Client: The target is a bacterial DUF5615 domain-containing protein: MIFLLDENFPRSASGFLEEQGHEVYDIRSLGLRGAADTKIVSEALELGAVILTTDRDFFHTLHHNFPDHAGVIVIAVRQPSREAILSRLRWFLTNIPPSQLPGRAFQLRDRTWLSHPPLG

My starting minibinder has 76 residues: QEEDERRLAFYAEYVRAYLRGDYSYIGPEEGISAEDVFAEMFEDNLDEDILNNPELREKFPEYFELYERLRAERNQ

Backbone model:
């Protein structure tokens, strides 16, 4: 899969994902630090990339505006240490089929996830 | 206020689904606790301004009714 890391997402996710055979882009490395959320979405659409973020606005607001996106994963754990975020991402990639991601956003808490649209 | 209303409308759909027993929006289907539901639906979505807004409470009665019920259960 192709991933785009938001500027607040742990940079160490790149190494983890690349070791799993994924292609990874990072807003910070693309010279887009501080870019508007619509620009981040535009880059993800152009790349065919799944957005990785800790910003809950991507779950309840932004993904509605671009129906053909490759997926959005929001990690919103209560204690957002680097280790907690990466552990939750690992869980997601192990337990949720990649076929669920196109056009869908997930918000992951410590033990739960929300999906929009609903799984079905 | 419009942003608050949009966010609450979004989560009110989840609350209505949850109250119907429809777990297609939230996982895991088995083992989800009242505390997990509280965290997903209400934590970080509400502040005193929203809680004290009668217009929002009128527009989303199921949302606030579930909030008050689960809050009371957590405090027993």
């Amino acid at each position: 899969m192709i991933f785009l890391l938001d500027e607040n997402f742990p940079r160490s996710a790149s190494g983890f994902l690349e070791e799993q055979g994924h292609e990874v882009y990072d807003i910070r490395s693309l010279g887009l630090r501080g870019a508007a959320d619509t620009k981040i979405v535009s880059e993800a659409l152009e790349l065919g990339a799944v957005i990785l973020t800790t910003d809950r606005d991507f779950f309840h607001t932004l993904h509605h505006n671009f129906p053909d996106h490759a997926g959005v994963i929001v990690i919103a754990v209560r204690q957002p240490s680097r280790e907690a975020i990466l552990s939750r991402l690992r869980w997601f990639l192990t337990n949720i089929p990649p076929s669920q991601l196109p056009g869908r956003a997930f918000q992951l808490r410590d033990r739960t996830w929300l999906s929009h649209p609903p799984l079905g | 206020q419009e942003e608050d209303e949009r966010r609450l409308a979004f989560y009110a759909e989840y609350v209505r689904a949850y109250l119907r027993g429809d777990y297609s929006y939230i996982g895991p289907e088995e083992g989800i606790s009242a505390e997990d539901v509280f965290a997903e639906m209400f934590e970080d979505n509400l502040d005193e301004d929203i809680l004290n807004n009668p217009e929002l409470r009128e527009k989303f009665p199921e949302y606030f009714e579930l909030y008050e019920r689960l809050r009371a259960e957590r405090n027993q």

How does it sit on the target?

Consultant: All structures and binding effects here are computed, and none of these binders has been made or measured. The binder's first helix lays Phe10, Tyr11 and Tyr14 across a patch formed by target Phe59, His60, Leu114 and His116. Binder residues 24 to 27 pair with the backbone of a target strand and the loop after it. The second helix brings acidic side chains to target Arg109 and Arg111.

Client: What does Ile32→Arg do, in the binder loop before the second helix?

Consultant: Predicted binding is essentially unchanged, so the start remains the working design. Isoleucine rests against target Thr112. Arginine keeps that contact and reaches target Arg111, where repulsion between like charges may offset the added packing.

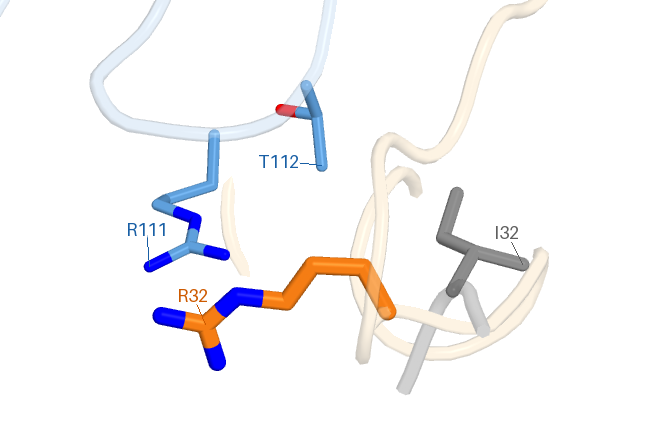
Ile32→Arg beside target Arg111 and Thr112, with the old side chain gray, the new one orange and target residues blue. Here and below, any dashes link polar atoms that lie close in one sampled model; the text counts only contacts that most of the models share.

Client: And Ser24→Leu with Ala39→Trp?

Consultant: The pair is computed to be unfavorable and is dropped. Ser24, in a loop, and Ala39, in the second helix, use their backbones to hydrogen-bond to target Leu119 and Arg109, respectively. The variant has no reliable placement. Added bulk may crowd these close approaches, but neither edit can be singled out.

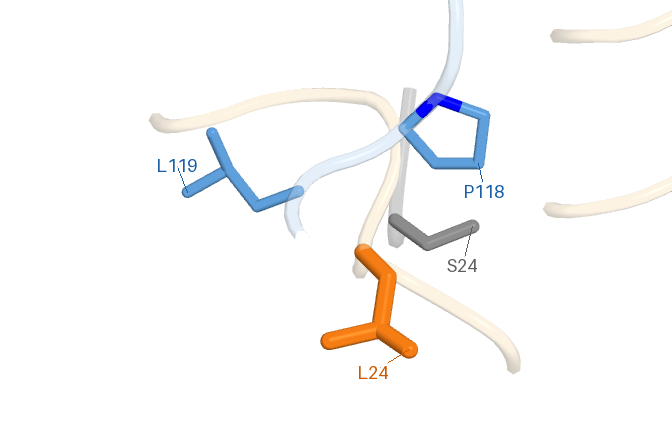
Ser24→Leu near target Pro118 and Leu119.

Client: What about Tyr11→Arg with Asn45→Asp?

Consultant: Predicted binding is reduced. Tyr11 lies against target His60 and hydrogen-bonds to Arg56 and Gln107, while Asn45, on the binder's second helix, also bonds to Arg56. The new contacts are uncertain. Aspartate might suit that target arginine, but position 11 loses its ring and brings a positive charge nearby.

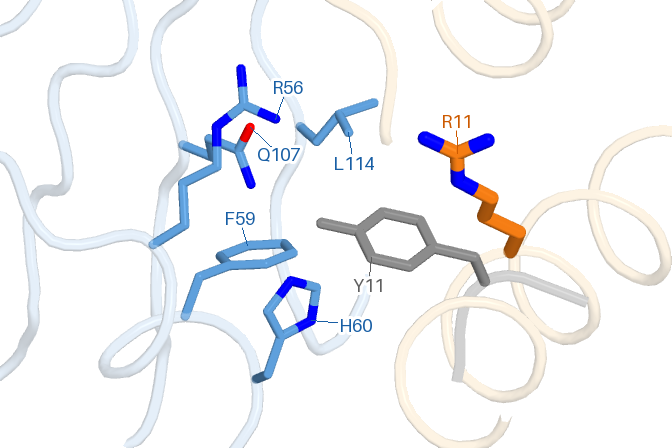
Tyr11→Arg among target Arg56, His60 and Gln107.

Client: How does Phe10→Arg with Tyr11→Phe fare?

Consultant: It is computed to be unfavorable, with no dependable bound arrangement. The edits remove the ring that meets target Phe59, His60 and His116, along with Tyr11's hydrogen-bonding hydroxyl. Either loss could matter.

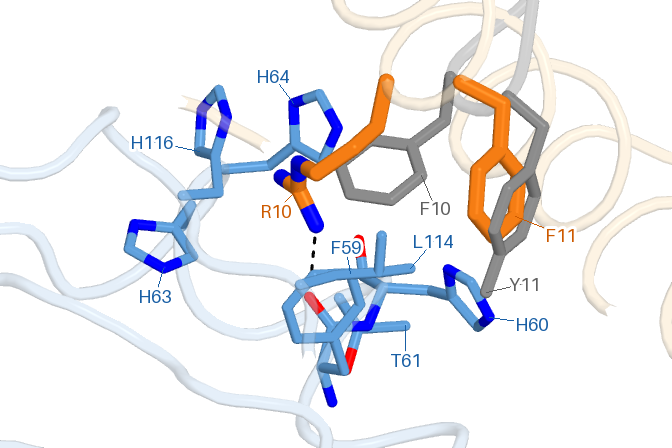
Phe10→Arg and Tyr11→Phe facing target Phe59, His60 and His116.

Client: And Tyr25→Leu with Ala39→Leu?

Consultant: This trial reduces predicted binding. In the working design, loop residue Tyr25 leans on target Pro118 and pairs with the backbone of Ser115, while Ala39's backbone bonds to target Arg109. Leucine may cover the proline less well or crowd position 39, but the variant's placement is too uncertain to tell.

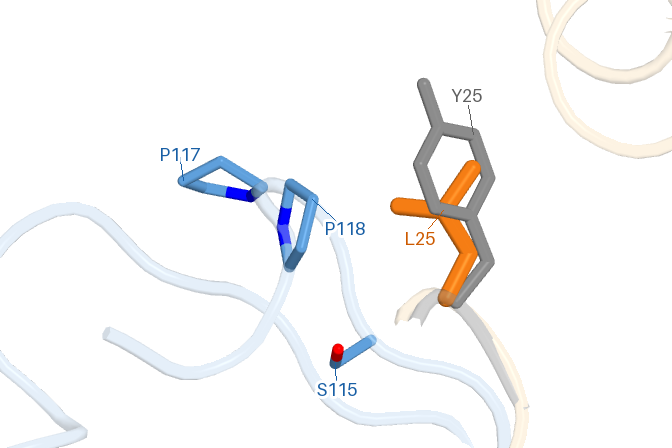
Tyr25→Leu near target Ser115 and Pro118.

Client: What happens with Tyr11→Phe alone?

Consultant: Predicted binding is reduced, and the start is still the working design. Phenylalanine keeps the ring but lacks the hydroxyl for bonding to target Arg56 and Gln107, and the binder no longer settles convincingly. This suggests that the polar tip matters here.

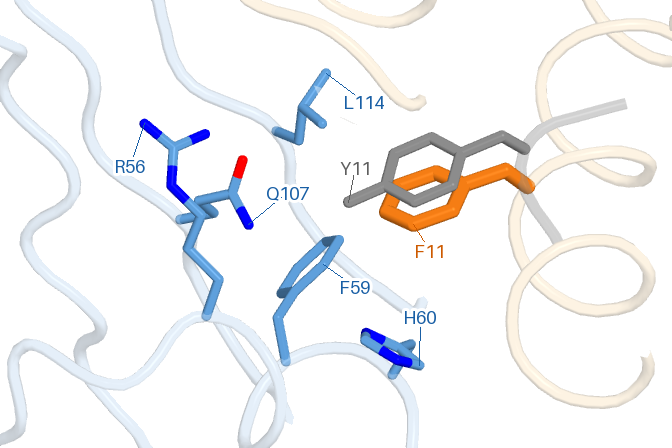
Tyr11→Phe beside target Arg56, His60 and Gln107.

Client: How about Pro28→Ala with Ile32→Lys?

Consultant: Predicted binding is greatly improved, and both edits enter the working design. Position 28, on the binder's strand, only grazes the target before and after. Lys32 keeps the contact with target Thr112 and adds Arg111, which also gains a hydrogen bond from the backbone of binder Glu30. Arginine at 32 makes similar contacts without benefit, so removing proline may let the loop settle, though no trial separates these edits.

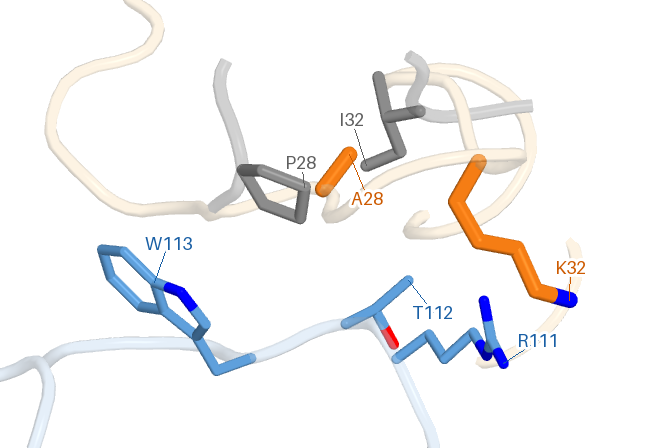
Pro28→Ala and Ile32→Lys along target Arg111, Thr112 and Trp113.

Client: What comes of Phe10→His with Met41→Leu?

Consultant: They are computed to be unfavorable and are left out. His10 still meets target Phe59 and His60, hydrogen-bonding to the latter, but loses phenylalanine's contacts with His64 and His116. On the second helix, residue 41 shifts from target Leu114 to Arg109. Polar contacts appear elsewhere, including a salt bridge from binder Glu29 to target Arg111, yet they seem not to repay the lost packing.

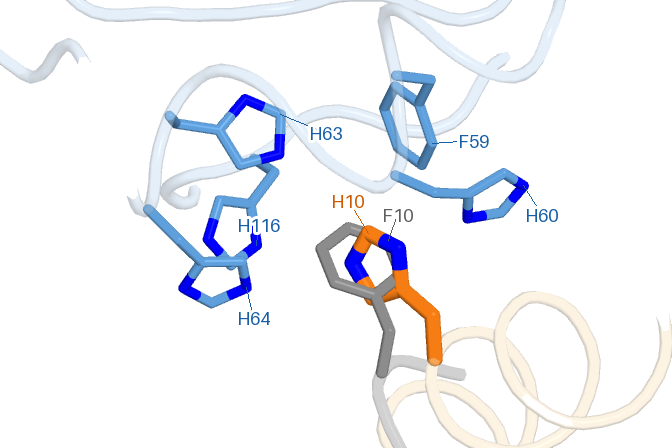
Phe10→His among target Phe59, His60, His64 and His116.

Client: And Ile26→Val with Ser33→Thr?

Consultant: Together they reduce predicted binding, so neither stays. Strand residue 26 touches target Leu114 either way, and loop residue 33 has no lasting contact in either form. The shorter valine may fit less snugly, but the contacts give no clear explanation.

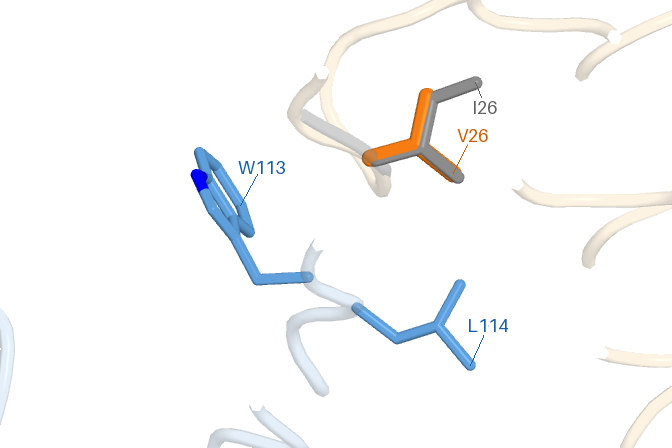
Ile26→Val beside target Trp113 and Leu114.

Client: What about Ser24→Trp with Gly27→Arg?

Consultant: Predicted binding is sharply reduced. The original residues pair with the backbone of target Leu119 and Trp113, respectively, and the variant cannot be placed reliably. Large side chains plausibly obstruct that pairing, although the share of each is unknown.

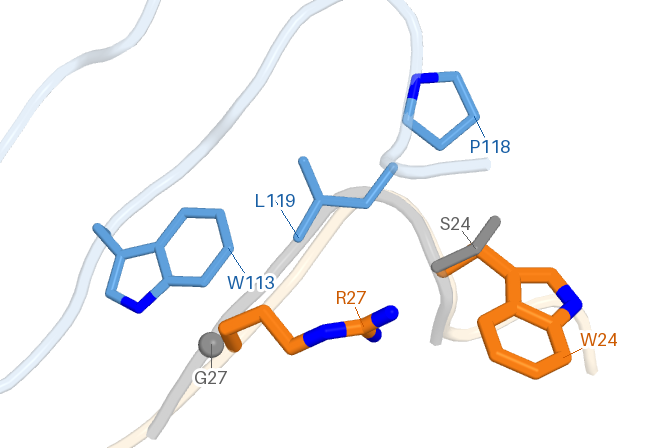
Ser24→Trp and Gly27→Arg near target Trp113, Pro118 and Leu119.

Client: What does Arg7→Met do on the first helix?

Consultant: It leaves predicted binding about the same, and Arg7 stays. Both side chains lie against target His60, and binder Phe10 adds a contact with target His63. The charge at position 7 appears dispensable.

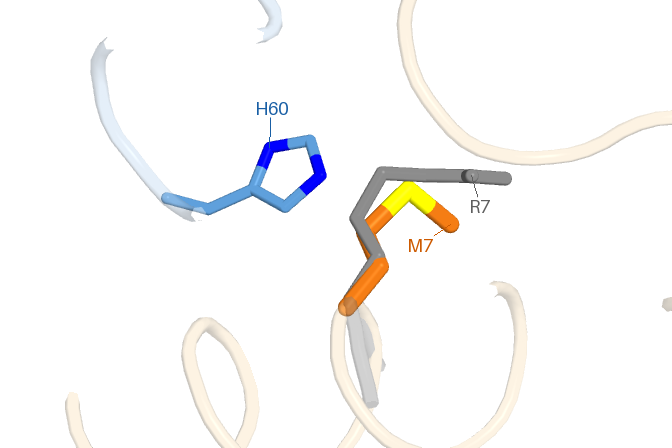
Arg7→Met next to target His60.

Client: And Tyr14→Phe?

Consultant: That edit is computed to be favorable and joins the working design. Tyrosine contacts target Phe59 and Leu114 and hydrogen-bonds to the backbone of Ser115. Phenylalanine gives up that bond but nestles against all three and His116, which gains a hydrogen bond from binder Glu13. This site seems to value a close-fitting ring above a hydroxyl, unlike position 11.

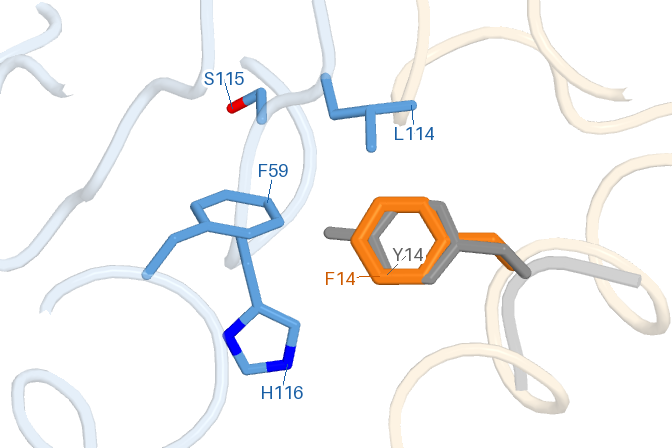
Tyr14→Phe against target Phe59, Leu114, Ser115 and His116.

Client: How does Glu5→Val with Val37→Ala turn out?

Consultant: It is computed to be strongly unfavorable and is discarded. Position 5, on the first helix, has no stable target contact either way, and position 37, on the second, still touches target Thr112. Binder Tyr11 loses a hydrogen bond to target His60, but the contacts hardly explain so large an effect. The binder's own fold may suffer.

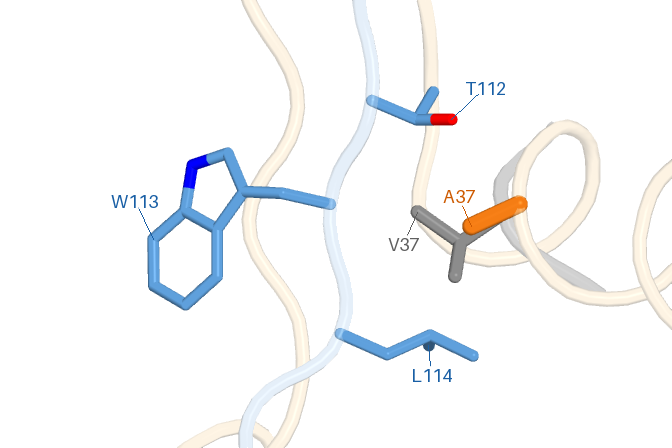
Val37→Ala near target Thr112, Trp113 and Leu114.

Client: What about Phe10→Met with Glu13→Ser?

Consultant: Predicted binding is greatly reduced. Met10 keeps target Phe59, His60 and His116 but loses His64, and Ser13 lacks glutamate's bond to His116. Binder Phe14 and Met41 also lose touch with target Ser115 and Leu114, respectively. The pair seems to loosen the whole patch.

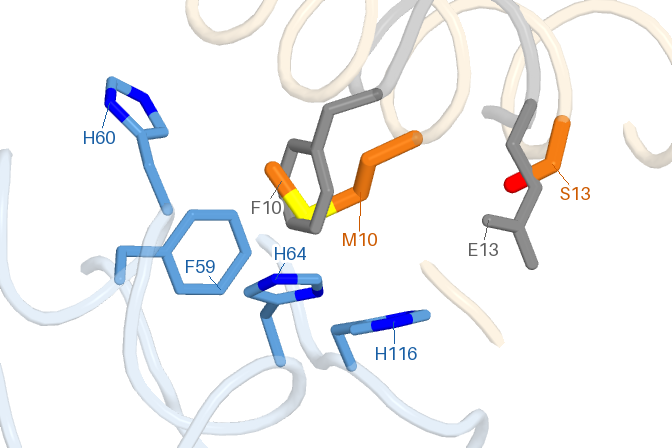
Phe10→Met and Glu13→Ser facing target Phe59, His60, His64 and His116.

Client: And Glu13→Asp with Gly31→Glu?

Consultant: The combination is computed to be unfavorable, so the working design stands. Aspartate keeps the charge but appears too short to reach target His116. In the loop, Gly31 brushes target Arg111, whereas Glu31 finds no steady partner, and binder Glu30 loses its backbone bond to that arginine. Shorter reach or an altered loop shape could be responsible.

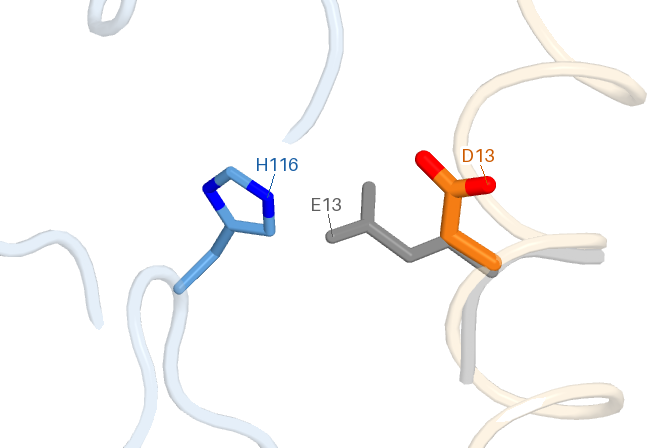
Glu13→Asp beside target His116.

Client: What does Glu3→Tyr do?

Consultant: Predicted binding is about level, and the edit is not kept. Glu3, early in the first helix, has no regular target partner. Tyrosine rests on target Asp57 and hydrogen-bonds to it and His60. These peripheral bonds may merely replace bonds to water.

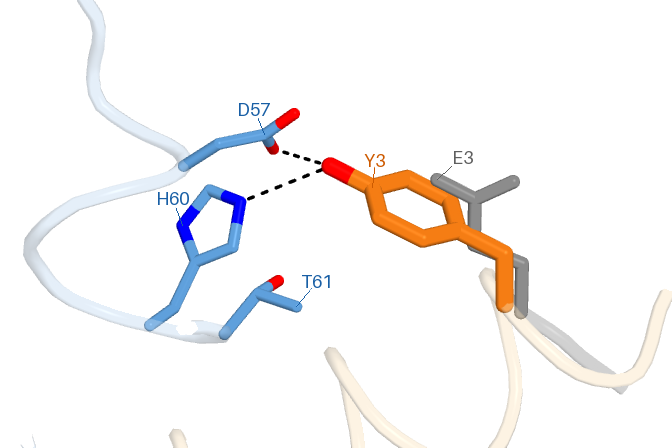
Glu3→Tyr near target Asp57 and His60.

Client: Which design is best overall?

Consultant: The one carrying Tyr14→Phe, Pro28→Ala and Ile32→Lys, with predicted binding greatly improved over the start: QEEDERRLAFYAEFVRAYLRGDYSYIGAEEGKSAEDVFAEMFEDNLDEDILNNPELREKFPEYFELYERLRAERNQ

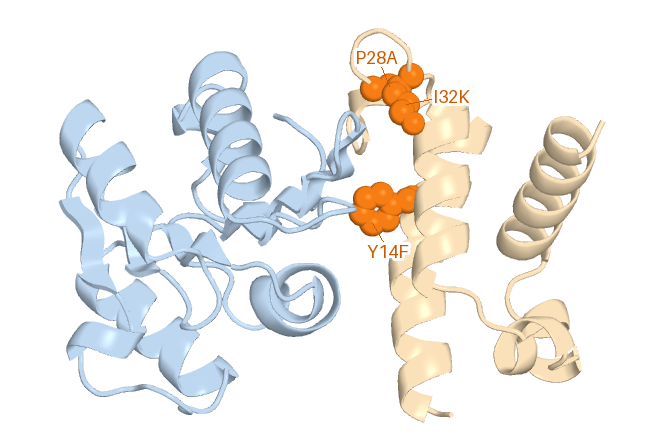
The final complex, with the target pale blue, the binder pale orange and side chains that differ from the start as orange spheres.

Client: So what does this target want from a binder?

Consultant: The predictions favor aromatic rings over target Phe59, His60, Leu114 and His116: phenylalanine at binder positions 10 and 14, and tyrosine at 11, hydrogen-bonding to target His60 and Gln107. Glutamate at 13 has the reach for target His116.

They also favor backbone pairing through binder residues 24 to 27, with small side chains at both ends and Tyr25 against target Pro118, followed by Ala28 and Lys32 together. Nonpolar Ile26 and Met41 cover target Leu114, and Val37 meets target Thr112. Around them, binder acids pair with target arginines: Glu29 with Arg88, Glu43 with Arg78, and Asp44 with Arg56 and Arg109.

The predictions argue against removing Tyr11's hydroxyl. On the less direct evidence of paired edits, they also disfavor replacing Phe10, shortening residues 13, 26 or 37, and adding bulk at 24, 27, 31 or 39.